Designing a minibinder against a TfoX N-terminal domain-containing protein

The target is a TfoX N-terminal domain-containing protein from a Cytophagales bacterium, or possibly one domain of it.

Target sequence: MTSPSEVLASIAEQQPDVYKLGKTFGNPCLKLVSTNKVPVMAREASIVLKLPQETINMLLKEEGNRMYIPMTGKPMKEWLEVPDTYAHRWEALIGEATAFIQTS

Starting binder: QFYFNIEPDDLKIFMEGLEERAKAMKNAKIKKKLEKAIKALGEAAKLALKANPKTAEIPDFYLKSIKKVLKQ

A model of the two together, with the target as the first chain:
Amino acid sequence: MTSPSEVLASIAEQQPDVYKLGKTFGNPCLKLVSTNKVPVMAREASIVLKLPQETINMLLKEEGNRMYIPMTGKPMKEWLEVPDTYAHRWEALIGEATAFIQTS
Amino acid sequence: QFYFNIEPDDLKIFMEGLEERAKAMKNAKIKKKLEKAIKALGEAAKLALKANPKTAEIPDFYLKSIKKVLKQ
């Protein structure tokens, strides 16, 4: 059972030309080496990813996925929280998030 | 030392959300503290965006200051 932060650390270790491990909003995250933009951050039992709205709309139909709400109490547009019940999908979603922020 | 990264569009949404929370705050003491911390964060964010227009790298202290006020 690999925690969200361990998944991110593993990805950064395996792809050091693309990602570096960092922190944002007090959470472990991946930063793109090229731009310092963040595609994903880890919470205790979930990851939070920047994704295209169409992808978010489809994923929100699945139980447990929800818009990320930071300390403001207001949902962050384009940021989806995906719980560890879907951990088997995280690497693919992180790849999609990465592609998204590279073209934004 | 420690930073948080936020793209300009996300920062706008985040700052608007903080301002809305401050406007809704009923405790006058906490409201004033929050407004001050939000202003400081906004000034730091402007400098961070000058240095990197693609994503602000803001000292984590400014975020921690807001978290402290909101815990009261």
């Amino acid at each position: 059972m690999t925690s969200p932060s361990e998944v991110l650390a593993s990805i950064a270790e395996q792809q050091p030309d693309v990602y570096k491990l960092g922190k944002t909003f007090g959470n472990p995250c991946l930063k793109l080496v090229s731009t310092n933009k963040v595609p994903v951050m880890a919470r205790e039992a979930s990851i939070v990813l920047k994704l295209p709205q169409e992808t978010i709309n489809m994923l929100l139909k699945e139980e447990g996925n929800r818009m990320y709400i930071p300390m403001t109490g207001k949902p962050m547009k384009e940021w989806l929280e995906v719980p560890d019940t879907y951990a088997h999908r995280w690497e693919a979603l992180i790849g999609e998030a990465t592609a998204f922020i590279q073209t934004s | 030392q420690f930073y948080f990264n936020i793209e300009p569009d996300d920062l706008k949404i985040f700052m608007e959300g903080l301002e809305e929370r401050a406007k809704a705050m009923k405790n006058a003491k906490i409201k004033k503290k929050l407004e001050k911390a939000i202003k400081a964060l906004g000034e730091a964010a402007k400098l961070a965006l000058k240095a990197n227009p693609k994503t602000a790298e803001i000292p984590d202290f400014y975020l921690k200051s807001i978290k402290k006020v909101l815990k009261q």

All structures and binding outcomes here come from computational prediction, not from measurement.

The first variant is N5V/I13Y/L70G. In the parent sequence, meaning the best design so far, binder N5 hydrogen-bonds to target T24, K31 and N36, I13 rests on target M76, and L70 on target M71. The predicted affinity of the variant trails that of the parent. V5 keeps the backbone bond to T24 and touches target V38, Y13 moves onto target K77, and G70 makes no lasting contact. Losing the polar links at position 5 may matter, but the three effects cannot be separated.

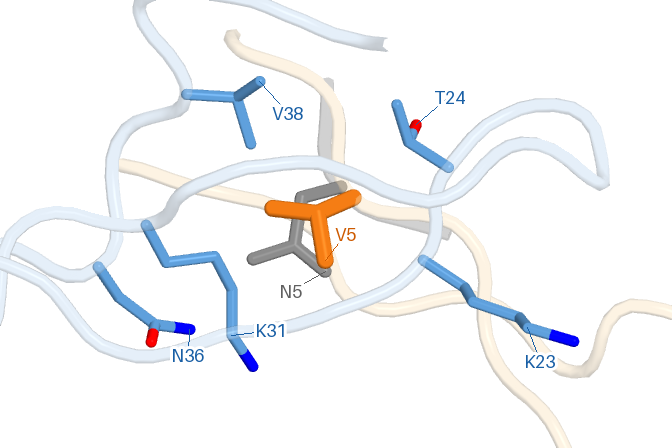
N5V beside target K23, T24, K31, N36 and V38, with the old side chain gray, the new one orange and target residues blue. Here and below, any dashes link polar atoms that lie close in one sampled model; the discussion ignores those that don't recur across predictions.

Next comes Y3F/D60K/L63E. Binder Y3 and D60 only graze target K23 and G26, whereas L63, in the third helix, lies against target F25 and M71. Put simply, these swaps are predicted to make the binder stick far less tightly. No reliable bound structure emerges. A charge placed against two nonpolar side chains makes L63E the likeliest cause.

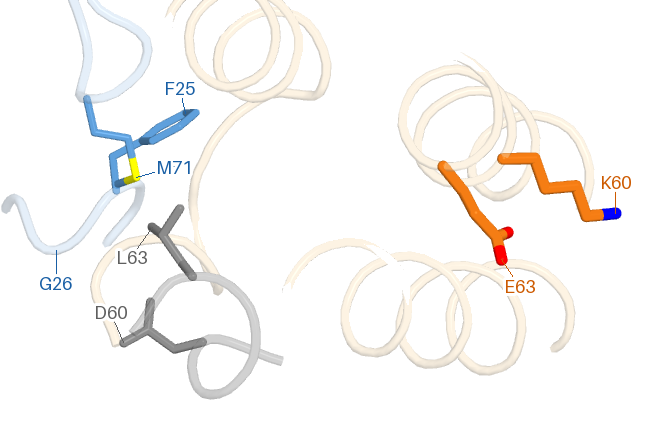
L63E and D60K laid onto the parent's pose, near target F25, G26 and M71.

D10S/F14Y/L18E alters the first helix. Binder D10 forms a salt bridge with target K50 and a hydrogen bond with W79, F14 nestles against target F25, P70, M71 and T72, and L18 touches target T72. Predicted binding falls sharply, and the binder cannot be placed with confidence. Removing a charge pair and making a nonpolar face more polar could each contribute.

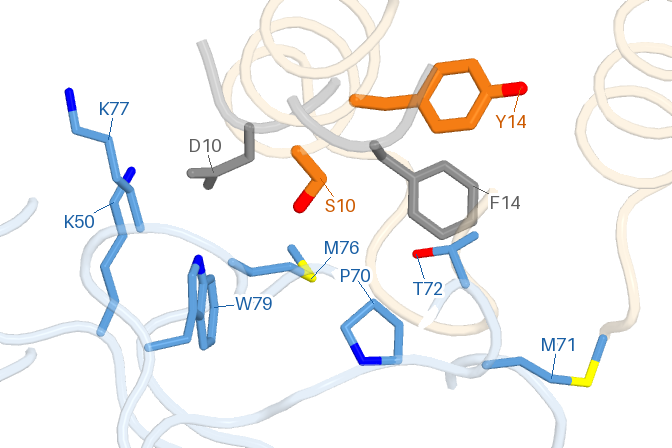
D10S and F14Y with target K50, P70, M71, T72, M76, K77 and W79.

In E20D/K31R/T55V, binder E20 starts out paired with target K74, binder K31 has no regular partner, and loop residue T55 leans on target N36 and K37. The result is predicted to be a tighter binder and becomes the parent sequence. D20 keeps the salt bridge, R31 stays off the target, V55 touches K37, and binder F14 gains target M76. These small shifts do not reveal which swap helps.

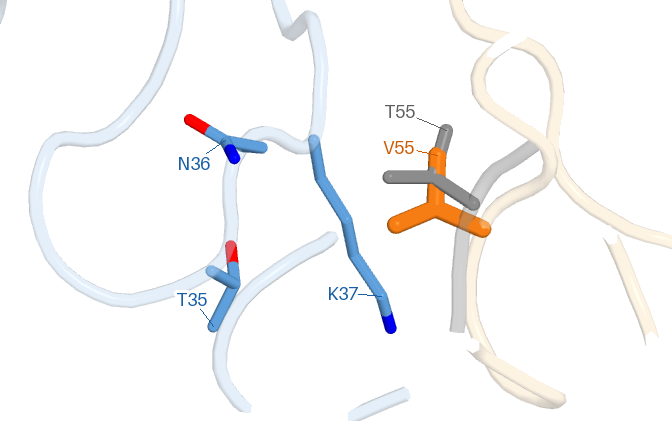
T55V next to target T35, N36 and K37.

L63I changes only the shape of the binder side chain that meets target F25 and M71. For this swap, predicted binding is much lower, with no dependable pose. Isoleucine is as hydrophobic as leucine but branches closer to the backbone and suits helices less well. Together with the earlier variant containing L63E, this suggests a site that needs leucine's particular fit.

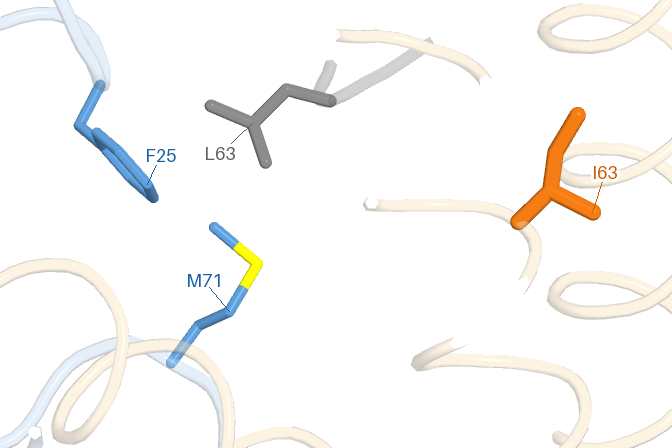
L63I superimposed on the parent's pose, with target F25 and M71.

L70W enlarges a residue near the binder's end that now only brushes target M71. The predicted affinity about equals that of the parent, which is retained. The tryptophan does lie on M71, but extra contact at this edge apparently adds little.

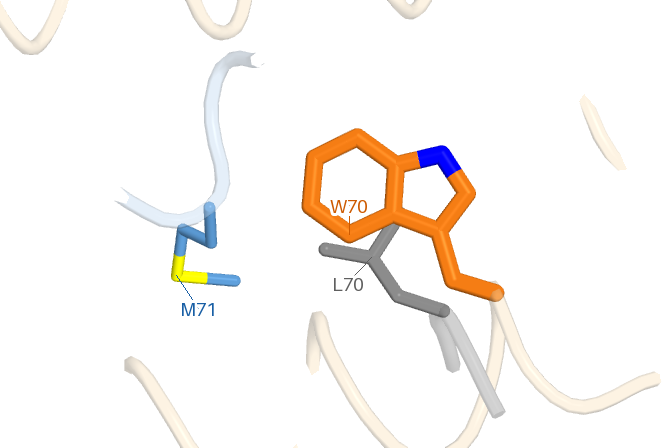
L70W alongside target M71.

D10R/L18R/L70Q replaces the binder's partner for target K50 and W79, the leucine on target M71 and T72, and the leucine just reaching M71. The swaps are predicted to loosen the binder's hold greatly, leaving no trustworthy complex. Arginine at position 10 would face the positive K50, a plausible source of repulsion, though the loss of either leucine may add to it.

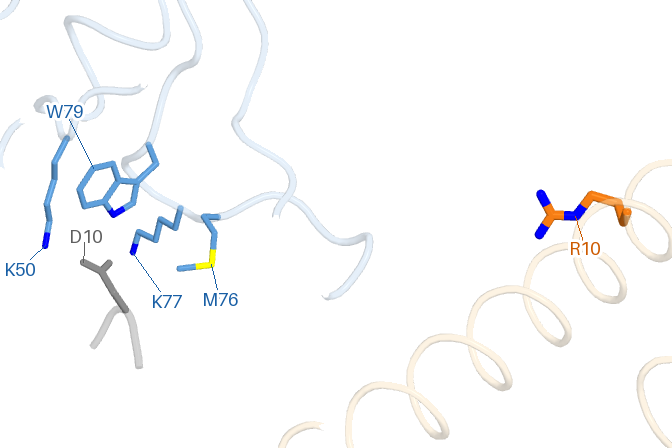
D10R laid onto the parent's pose, among target K50, M76, K77 and W79.

I13E puts an acid in the binder's first helix, where isoleucine touches target M76 and K77. Predicted binding goes up, and this variant is the new parent sequence. E13 retains both contacts and adds a hydrogen bond to the backbone of K77. Glutamate's carbon stem can still pack while its tip takes a polar partner, which probably explains the gain.

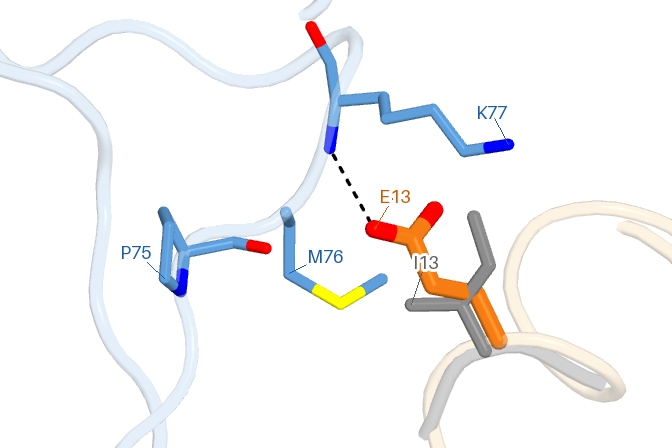
I13E against target P75, M76 and K77.

F14E puts the same acid one position along, replacing the ring that meets target F25, P70, M71 and T72. The variant is predicted to be a far looser binder. E14 reaches only target P70 and M76, and binder I6 loses target F25. Here glutamate finds no hydrogen bond and probably cannot fill the nonpolar space the ring leaves.

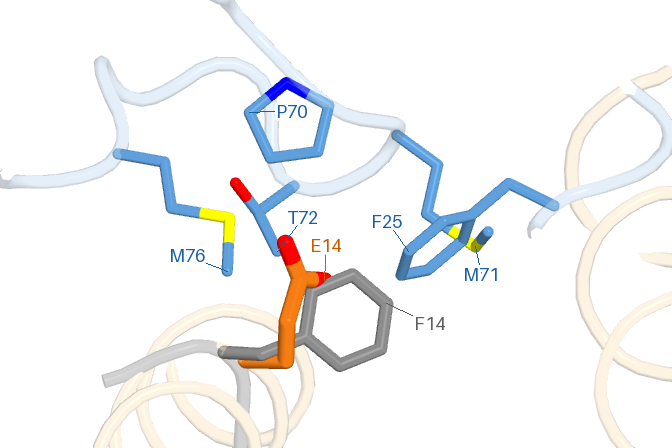
F14E with target F25, P70, M71, T72 and M76.

I6E/D10F/I66M changes binder I6, which touches target F25, D10, which bonds to target K50 and W79, and I66, which touches target M71. Predicted binding is much lower, and no convincing pose is found. Charge enters a nonpolar site and leaves a polar one, and either change could be responsible.

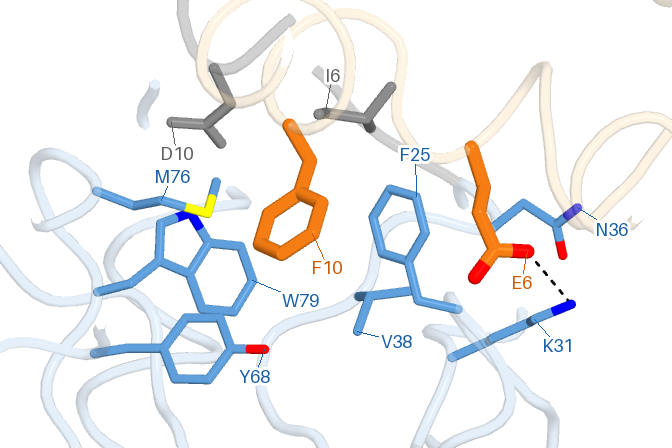
D10F and I6E with target F25, K31, N36, V38, Y68, M76 and W79.

F2E alters a residue near the binder's N terminus that has no consistent target contact. The modelled affinity roughly matches the parent's, so the swap is not kept. E2 forms a salt bridge with target K23, while binder F4 loses target F25. These changes may cancel, or an exposed charge pair may simply be worth little.

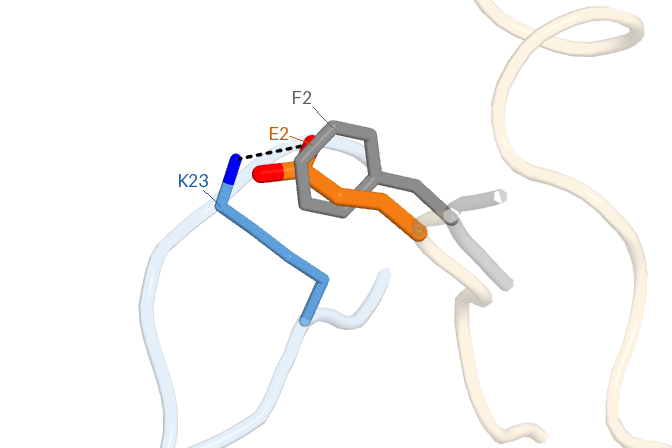
F2E near target K23.

In N5T/E7R/R21Q, binder N5 begins with bonds to target T24 and N36, E7 with salt bridges to target K37 and K50, and R21 with a bond to the backbone of target M71. The three swaps are predicted to make the binder stick much less tightly. T5 keeps the T24 bond and Q21 the M71 bond, but R7 loses both salt bridges and sits near the like-charged K50. Charge reversal is the probable cause, although binder F4 also loses its packing.

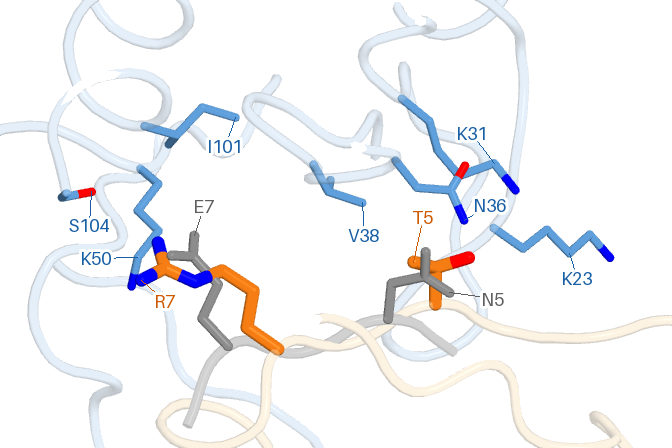
N5T and E7R with target K23, K31, N36, V38, K50, I101 and S104.

N5Y alone replaces the binder strand residue that bonds to target T24 and N36. Predicted binding is essentially flat, and the parent stays. Y5 keeps the T24 bond, pairs backbone to backbone with target K23 and lies on target K31 and N36. The position seems to rely heavily on its backbone, so the weaker variants containing N5V and N5T may owe their results to other swaps.

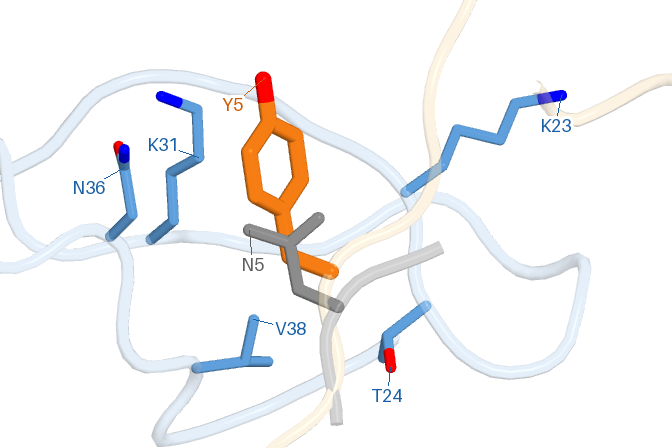
N5Y among target K23, T24, K31, N36 and V38.

F4M replaces the neighboring binder ring, which rests on target T24 and F25. The result is predicted to bind about as tightly as the parent and is not carried forward. M4 touches only F25, suggesting that the aromatic ring is dispensable.

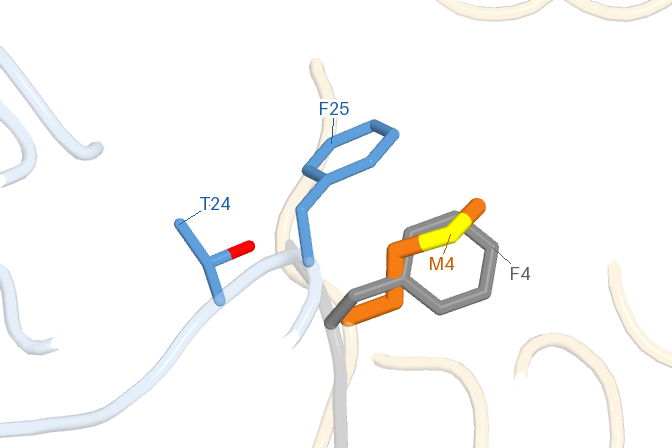
F4M beside target T24 and F25.

D10E lengthens by one carbon the binder acid that bonds to target K50 and W79. For this swap, predicted binding is lower. Both bonds survive, but binder I6 loses its packing on target F25, and E7 its packing on K50. The longer side chain may nudge its neighbors out of place, so length appears to count as well as charge.

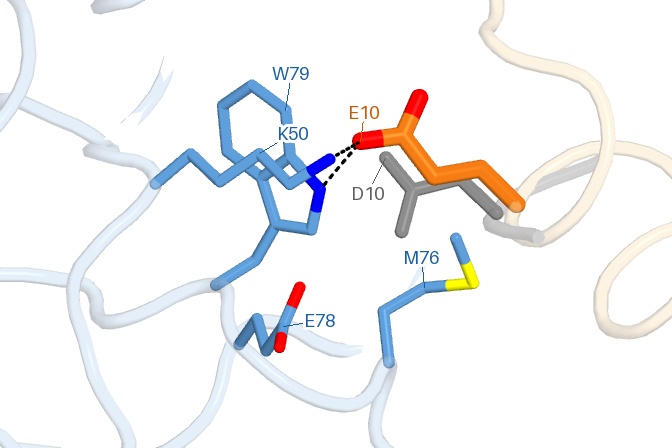
D10E with target K50, M76, E78 and W79.

L18Y brings a larger ring to the binder position lying on target M71 and T72. Its predicted affinity falls far short of the parent's, and no reliable placement results. Tyrosine may be too bulky or too polar at its tip. Variants with glutamate or arginine here also fared badly, though they carried other swaps.

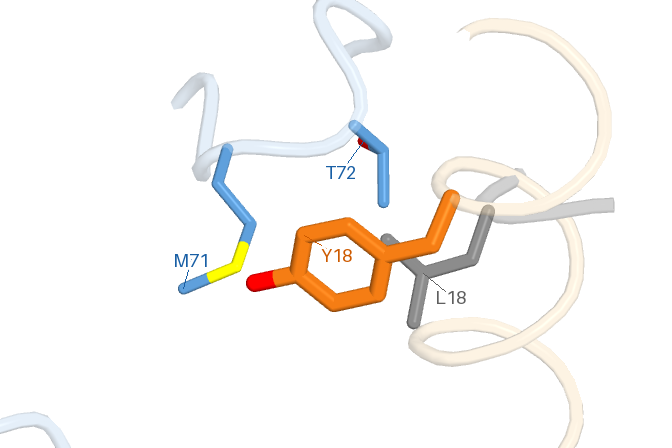
L18Y superimposed on the parent's pose, near target M71 and T72.

F4N substitutes a small amide for the binder ring on target T24 and F25. It is predicted to make the binder stick more tightly, and the variant becomes the parent sequence. N4 hydrogen-bonds to the backbone of target F25 and G26. Binder N5 now pairs with the backbone of target K23, and binder D60 forms a salt bridge with that lysine. Asparagine probably satisfies backbone groups that neither phenylalanine nor methionine can.

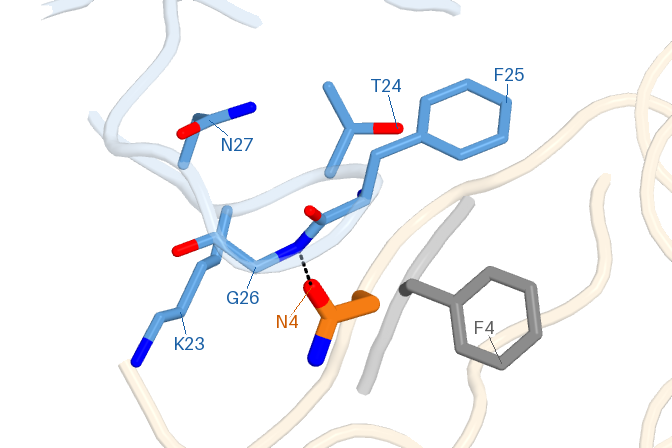
F4N with target K23, T24, F25, G26 and N27.

R21A trims the binder arginine that bonds to the backbone of target M71 and touches T72. Predicted binding is about level, and the parent is kept. A21 hardly reaches T72, while binder K67 gains contact with M71. The arginine's bond seems to contribute little, or its loss is offset.

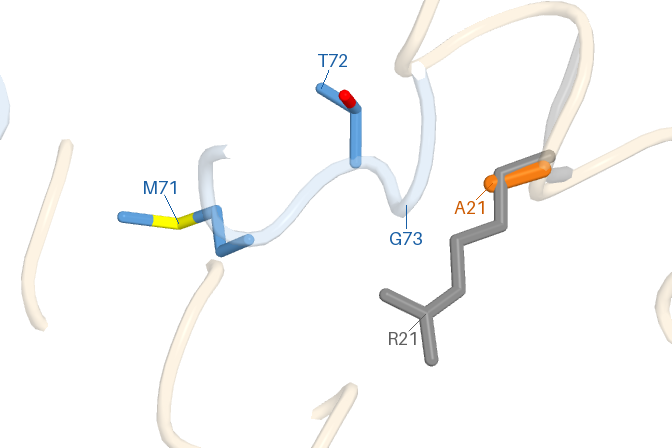
R21A near target M71, T72 and G73.

The best design overall carries F4N/I13E/E20D/K31R/T55V. It is predicted to bind far better than the starting binder, with a confidently modelled interface.

Final binder: QFYNNIEPDDLKEFMEGLEDRAKAMKNAKIRKKLEKAIKALGEAAKLALKANPKVAEIPDFYLKSIKKVLKQ

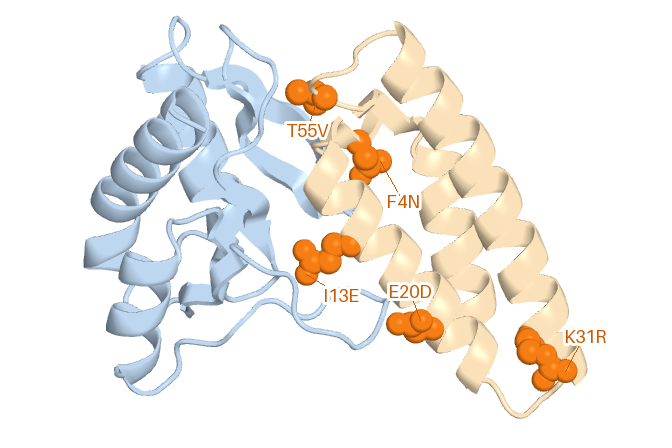
The final complex, with the target pale blue, the binder pale orange and the side chains that differ from the start as orange spheres.

The predictions favor a closely fitted nonpolar face over target F25 and P70 to T72. Binder F14, L18 and L63 appear central to it, with I6 and I66 alongside. A charge at position 14, tyrosine at 18 and even isoleucine at 63 are best avoided.

Around that face, the predictions favor polar groups matched to the target: asparagine at binder position 4 for the backbone of F25 and G26, a strand backbone at position 5 for K23 and T24, and glutamate at 13 for the backbone of K77. Target K37 and K50 call for acids, with glutamate at binder position 7 and the shorter aspartate at 10, while variants with arginine at either do poorly. Binder positions 2, 5, 21 and 70 each tolerate a very different side chain, but with no predicted gain.